Substitutions in an antibody Fv directed at the loader and inhibitor of G40P protein

A helical tyrosine surrounded by acidic side chains marks the site on the loader and inhibitor of G40P protein where this antibody Fv is modelled to bind. All structures and effects on binding described here are computational predictions, not measurements.

Target sequence: MDSTEIISQLIQRRKDLHPDDPAIQEIWNEMVEVLKDNEEKTISLFNSSSKEELYWLSEIFEDLSFEFQSKKLIDCLLELQEKSPDIDMEDDILYAKESMNNDQ

Starting Fv: VH: QVQLVQSGAEVKKPGSSVKVSCKASGYTYNRYRTSWVRQAPGQGLEYLGIILLRLGVANYNEKFKGRVTITADKSTSTAYMELSSLRSEDTAVYYCARDGGKNSKNGGHLDVWGQGTMVTVSS VL: DVVMTQSPLSLPVTLGQPASISCRSSQSLDEFLFRTYFYWFQQRPGQSPRRLIYKVSERDSGVPDRFSGSGSGTDFTLKISRVEAEDVGVYYCMQRLQRQYTFGQGTKLEIK

The predicted pose of the binder on its target:
């Protein structure tokens, strides 16, 4: 199975929707299902993504952080921000970092 | 357009519980968090907690952990805050507010507030 | 806990004159990805709070440009260049470090 191809198709479906379309939640769920079982593949995918792809993938950073509970993922996201600072990912990365602490 | 509408005022006895509702309209509810803040008469603002609607995860101000429960119903775009073991010090206006969400570049972080719900705790 | 301390707590101002409100945090707020999660709110008499300024200096839509925010680290300021009658109310600073919101005590602005 080629996760990169599936994610590319999901990004295309996402970007074609009106921002208020309720179907967006289903697309997010599908992206998470594709990526949640393999952190190293996910990081590899993010590192090879274009700025446009990262803009849309940033919508699920929080969900994947919740799934992986991994500092390694957070470090990846911080490096992506440094490389591509102009695609407005700061809040999404903040939320991803905050999703790692679910004790209390 | 964007609106948070809260349930009406309540009068409660000490030791009871109150549940305040907050219905959202005019925006994509699942995209945002909902936070709760209270204000005792003549006093400042105090944060109670937050719910992330998509994941159903709530976080609370430690001061209120154990007494406050925040939930949401995605199908009705409604958040709920329940405060138990009420004391006279809990008399306050309770507000809900829209909080940060996905791709909310200029929105969220308490940018839209409900009208407030007065809760009076008296014997 | 991050404690936010406002000064002054009461601010009588002559109509048309400038006003300045200070907020100091108990620890530095300069942090996440060069973003400082610091905000100003206005609460007019009998109304819900309204956000005026987000991320230190950014005005919300519909906020007059006579309002400006500045600061970094532990020290932040809200300025009103020319106070108008509609500016009466209580002003709160707020921070969002470590997933907890804490507010300043409020500054009551009045026309003298």
């Amino acid at each position: 199975m080629d996760s990169t191809e599936i994610i590319s198709q999901l990004i295309q479906r996402r970007k074609d929707l009106h921002p208020d379309d309720p179907a967006i939640q289903e697309i997010w769920n599908e992206m998470v299902e594709v990526l949640k079982d393999n952190e190293e593949k996910t990081i590899s995918l993010f590192n090879s993504s274009s700025k446009e792809e990262l803009y849309w993938l940033s919508e699920i950073f929080e969900d994947l952080s919740f799934e992986f509970q991994s500092k390694k993922l957070i470090d990846c996201l911080l490096e992506l921000q440094e490389k591509s600072p102009d695609i407005d990912m700061e809040d999404d990365i903040l939320y991803a970092k905050e999703s790692m602490n679910n004790d209390q | 357009q964007v609106q948070l509408v809260q349930s009406g005022a309540e009068v409660k006895k000490p030791g009871s519980s109150v549940k305040v509702s907050c219905k959202a309209s005019g925006y994509t509810y699942n995209r945002y968090r909902t936070s709760w803040v209270r204000q005792a008469p003549g006093q400042g603002l105090e944060y109670l907690g937050i719910i992330l609607l998509r994941l159903g995860v709530a976080n609370y101000n430690e001061k209120f952990k154990g007494r406050v429960t925040i939930t949401a119903d995605k199908s009705t775009s409604t958040a709920y805050m329940e405060l138990s073991s009420l004391r006279s010090e809990d008399t306050a206006v309770y507000y809900c507010a829209r909080d940060g969400g996905k791709n909310s570049k200029n929105g969220g972080h308490l940018d839209v507030w409900g009208q407030g719900t007065m809760v009076t705790v008296s014997s | 806990d991050v404690v936010m301390t406002q000064s002054p707590l009461s601010l009588p101002v002559t109509l048309g004159q400038p006003a300045s409100i200070s907020c100091r945090s108990s620890q530095s707020l300069d942090e996440f990805l060069f973003r400082t999660y610091f905000y100003w709110f206005q609460q007019r008499p009998g109304q819900s709070p309204r956000r005026l300024i987000y991320k230190v200096s950014e005005r919300d839509s519909g906020v007059p440009d006579r309002f400006s925010g500045s600061g970094s680290g532990t020290d932040f300021t809200l300025k009103i260049s020319r106070v108008e009658a509609e500016d009466v109310g209580v002003y709160y600073c707020m921070q969002r470090l470590q997933r907890q919101y804490t507010f300043g005590q409020g500054t009551k602005l009045e026309i003298k």

Numbering is sequential along each chain, and residues without a heavy-chain or light-chain label belong to the target, including that tyrosine, Y95. Each step is compared with the parent sequence, the best design up to that point.

Step 1, light-chain R35->E in CDR-L1, ranks better and becomes the parent sequence. The arginine forms a salt bridge with E90, whereas the glutamate rests against E90 with like charges close together. These contacts do not explain the gain.

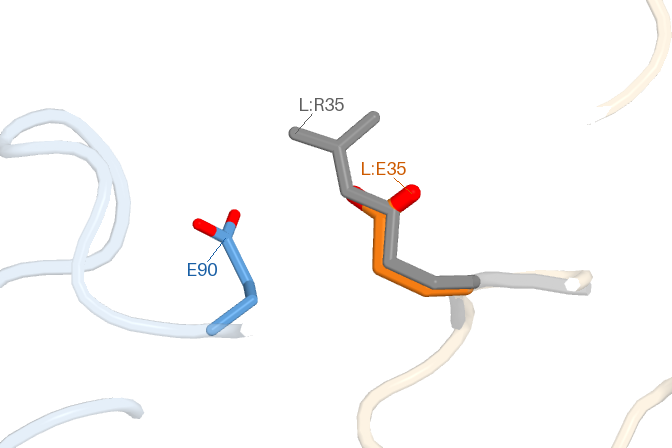
Light-chain R35->E beside target E90, with the old side chain in gray, the new one in orange and the target in blue. These views use one predicted model apiece and draw its polar contacts as dashes; a bond that most other predictions lack is treated as absent in the text.

Step 2, heavy-chain G101->T + H109->A in CDR-H3, ranks far worse and is discarded. Threonine, like glycine, only grazes Y95, while alanine gives up the histidine's hydrogen bond to it. Heavy-chain K102 also loses its salt bridge with E62. Either substitution could be responsible.

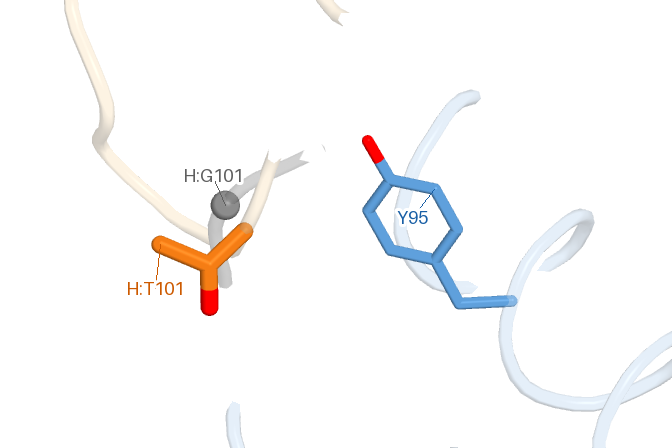
Heavy-chain G101->T near target Y95.

In step 3, heavy-chain H109->D alone is predicted to diminish binding sharply, so the histidine stays. The hydrogen bond to Y95 disappears again, and a short, negative side chain probably fits poorly on so acidic a surface.

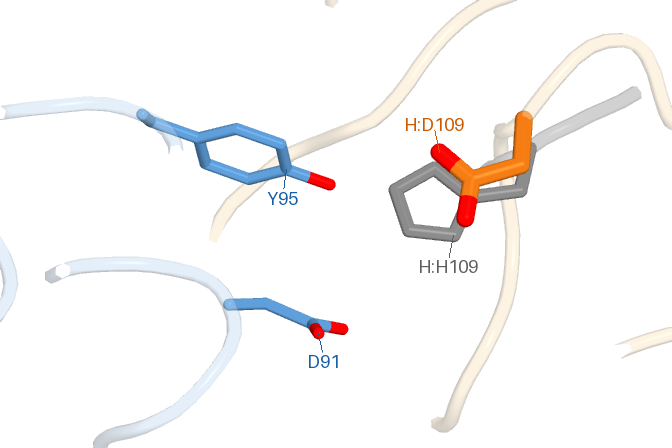
Heavy-chain H109->D with target D91 and Y95.

Step 4, heavy-chain V57->T + heavy-chain K105->H + light-chain E35->Y, ranks worse and is not kept. The more polar threonine loses the valine's hydrophobic contact with F66. The histidine retains D88 and adds Y55, and the tyrosine remains against E90. The Fv also shifts on the target, and no single cause can be assigned.

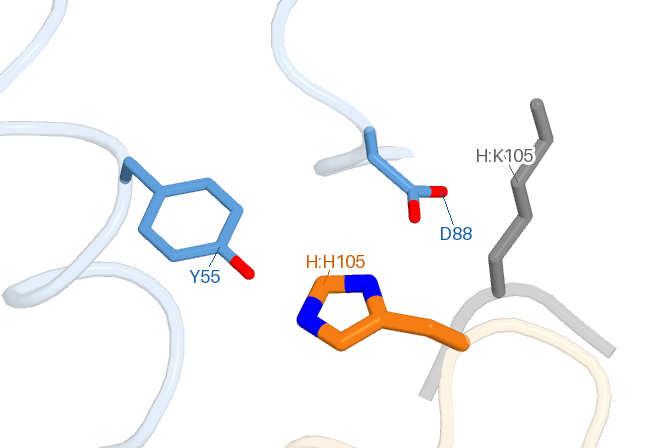
Heavy-chain K105->H with target Y55 and D88.

With heavy-chain L55->V in step 5, predicted affinity is much lower, and the parent sequence stands. This CDR-H2 leucine lies against E62 and F66, but the shorter valine reaches only F66. The salt bridge from heavy-chain K102 to E62 also goes, suggesting that in this background the change unsettles neighboring contacts.

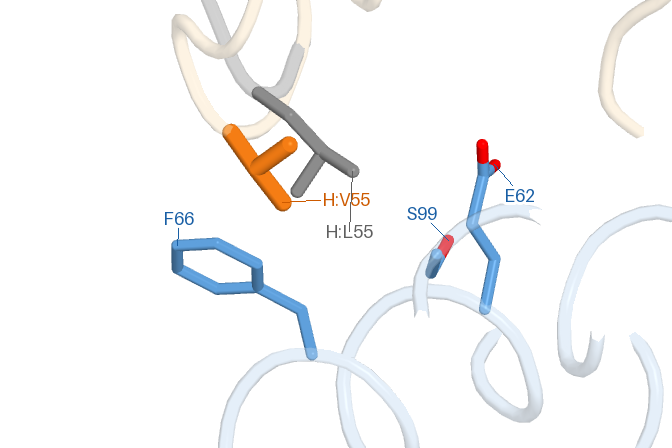
Heavy-chain L55->V among target E62, F66 and S99.

Step 6, heavy-chain R31->G + light-chain Y37->R, ranks worse and is dropped. Glycine removes most of the CDR-H1 arginine's contact with W28. The new light-chain arginine still meets L94 but lacks the tyrosine's hydrogen bond to D91. Light-chain F32 also leaves L78, I93 and L94, so lost hydrophobic packing may contribute.

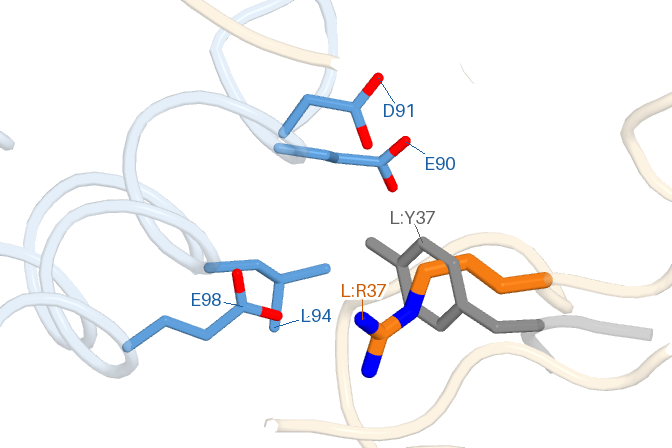
Light-chain Y37->R with target E90, D91, L94 and E98.

Heavy-chain G100->Y, in step 7, lowers predicted affinity and is not retained. The glycine only brushes Y95, while the tyrosine sits against D91 and hydrogen-bonds to it. However, the Fv shifts and loses heavy-chain contacts with W28, E59 and E62. Accommodating the ring appears to cost more than it returns.

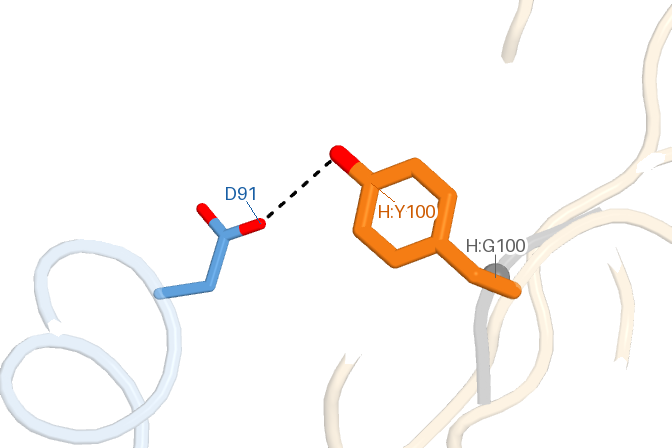
Heavy-chain G100->Y near target D91, with the old binder overlaid on the new pose.

Step 8, heavy-chain L55->V + heavy-chain N103->K + light-chain L33->P, is predicted to boost binding, and all three enter the parent sequence. The CDR-H3 asparagine hydrogen-bonds to E59 and, through its backbone, to D92. The lysine keeps the packing against Y55 and E59, forms a salt bridge with D92, and hydrogen-bonds to S58 and the backbones of Y55 and D88. Such an oxygen-rich pocket plausibly suits an ammonium group.

The proline keeps L78 and Q81 but exchanges E90 and I93 for E82. The valine, unfavorable alone in step 5, now meets E62, D63 and F66, so its effect may depend on its partners. Heavy-chain H109 loses its bond to Y95, which is evidently dispensable here. No one substitution can be credited with the gain.

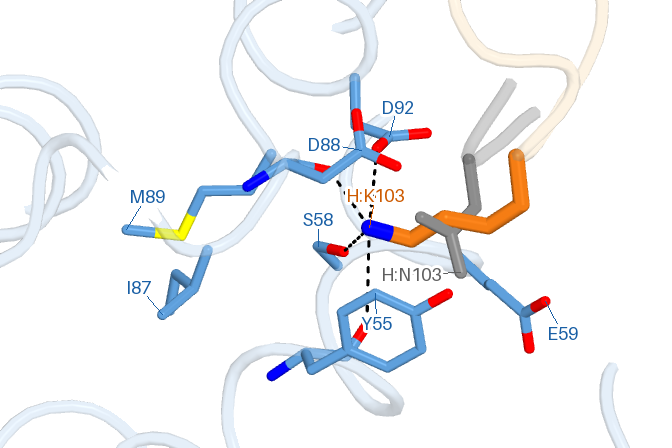
Heavy-chain N103->K among target Y55, S58, E59, D88 and D92.

Step 9, heavy-chain K103->I + light-chain P33->R + light-chain R96->Y, ranks far worse and is rejected. Isoleucine cannot reproduce the lysine's polar network, arginine loses the proline's packing, and the CDR-L3 tyrosine forfeits contact with L94 and a salt bridge with E98. The Fv adopts a different pose, obscuring the individual effects.

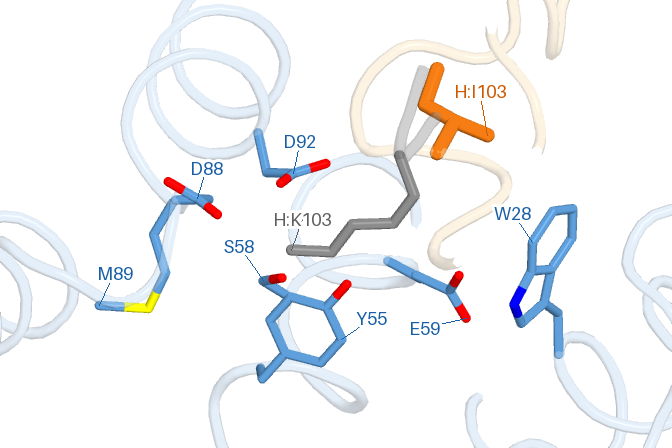
Heavy-chain K103->I with target W28, Y55, S58, E59, D88 and D92.

For step 10, heavy-chain K103->R + light-chain R96->K, predicted affinity is much lower, and the pair is set aside. The heavy-chain arginine preserves the pocket contacts and adds salt bridges with E59 and D88, while the light-chain lysine loses hold of L94 and E98. Additional salt bridges therefore do not guarantee a better rank.

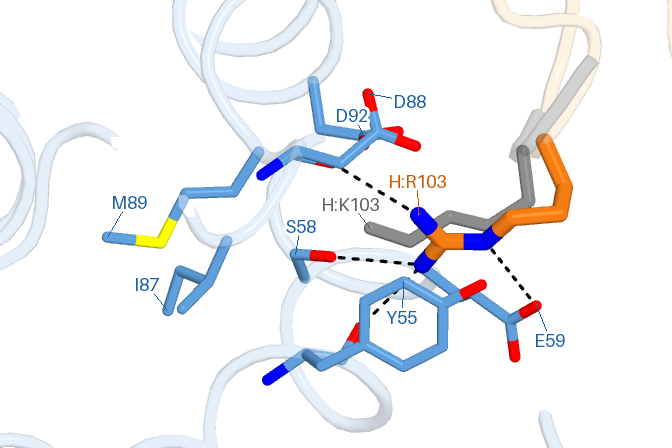
Heavy-chain K103->R among target Y55, S58, E59, D88 and D92.

Step 11, heavy-chain H109->R + light-chain E31->G + light-chain P33->N, is predicted to diminish binding greatly and is not adopted. Arginine turns the histidine's hydrogen bond with D91 into a salt bridge. In CDR-L1, however, glycine removes a salt bridge with K97, and asparagine loses the proline's contacts with L78, Q81 and E82. The pose shifts, possibly because the loop is more flexible.

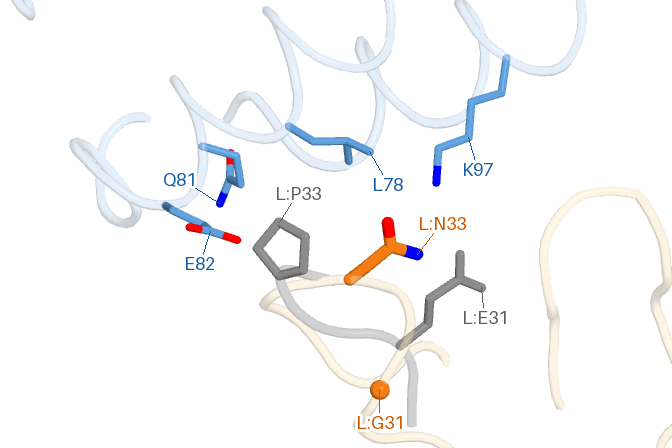
Light-chain E31->G + P33->N with target L78, Q81, E82 and K97.

Step 12, heavy-chain N30->I + light-chain R96->K, ranks better and gives the new parent sequence. The CDR-H1 isoleucine settles against Q25, which asparagine hardly reaches. The lysine trades the arginine's contacts with L94 and E98 for a hydrogen bond to Y95, which it does not make in step 10. Either substitution, or both, may supply the gain.

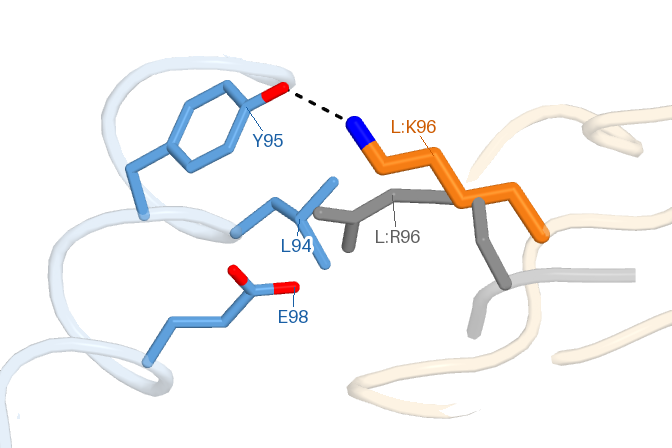
Light-chain R96->K with target L94, Y95 and E98.

In step 13, light-chain Y37->D + Y101->R leaves predicted affinity about the same, and the parent sequence is retained. Aspartate loses the tyrosine's hydrogen bonds to E90 and D91 and its packing against E90 and L94. The arginine replaces a marginal contact with Y95 by a salt bridge with E98, which may offset that loss.

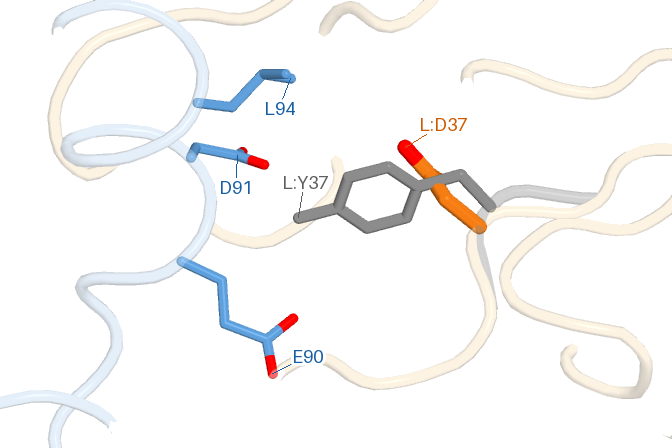
Light-chain Y37->D with target E90, D91 and L94.

Step 14, heavy-chain I50->V + light-chain P33->G, ranks worse and is discarded. Valine loses the isoleucine's faint contacts with Y95 and E98, and glycine swaps packing against Q81 for a backbone hydrogen bond. Heavy-chain L52 also withdraws from E62 and Y95. The smaller residues may leave a looser interface.

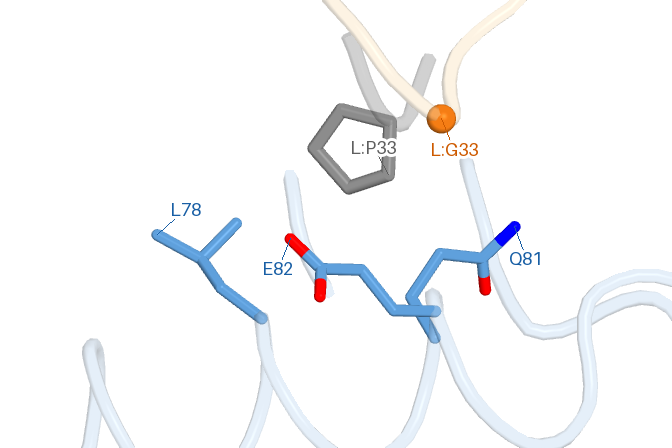
Light-chain P33->G with target L78, Q81 and E82.

Step 15, heavy-chain N59->R + light-chain E35->H, ranks about level with the parent sequence and is not carried forward. Arginine keeps the asparagine's hydrogen bond to the E98 backbone and adds others to N101 and the backbones of S99 and M100. Histidine replaces the like-charge contact at E90 with a hydrogen bond. The contacts do not explain why no gain follows.

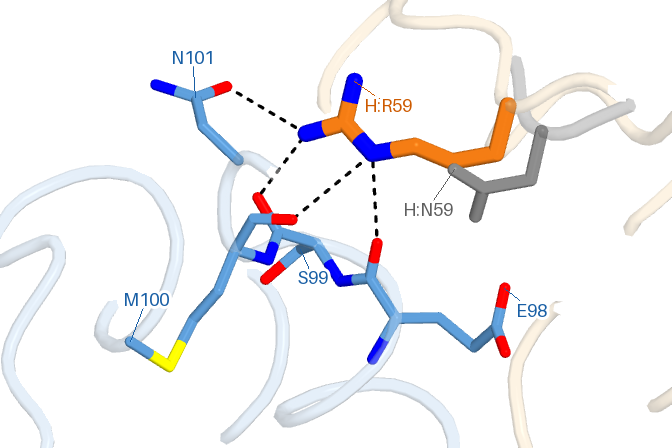
Heavy-chain N59->R with target E98, S99, M100 and N101.

The best design is that of step 12, which ranks far better than the starting Fv and has a confidently predicted interface. It carries heavy-chain N30->I + L55->V + N103->K and light-chain L33->P + R35->E + R96->K.

Final Fv: VH: QVQLVQSGAEVKKPGSSVKVSCKASGYTYIRYRTSWVRQAPGQGLEYLGIILLRVGVANYNEKFKGRVTITADKSTSTAYMELSSLRSEDTAVYYCARDGGKKSKNGGHLDVWGQGTMVTVSS VL: DVVMTQSPLSLPVTLGQPASISCRSSQSLDEFPFETYFYWFQQRPGQSPRRLIYKVSERDSGVPDRFSGSGSGTDFTLKISRVEAEDVGVYYCMQKLQRQYTFGQGTKLEIK

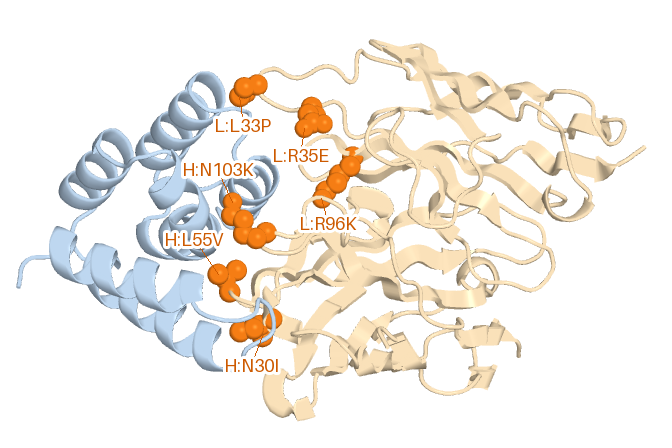
The final complex, with the target in pale blue, the Fv in pale orange and the side chains that differ from the start as orange spheres.

The predictions favor well-placed positive side chains against this acidic site: heavy-chain K103 in the pocket formed by Y55, S58, D88 and D92, heavy-chain R33, R54 and K102 at E62 and D63, and heavy-chain R31 at D20. They also favor hydrogen-bonding partners for Y95, including light-chain K96 and heavy-chain D99, and for D91, supplied by heavy-chain H109 and light-chain Y37. Nonpolar side chains complete the modelled interface, with heavy-chain V55 and V57 on F66, heavy-chain I30 on Q25, light-chain P33 on Q81, and light-chain F34 on L78, I93 and L94.

The predictions disfavor aspartate at heavy-chain 109, tyrosine at heavy-chain 100, and valine at heavy-chain 55 when introduced alone. Every combination tried that replaces heavy-chain K103 or light-chain P33 also ranks worse. Charge matching by itself is an unreliable guide, since glutamate at light-chain 35 outranks arginine even beside E90.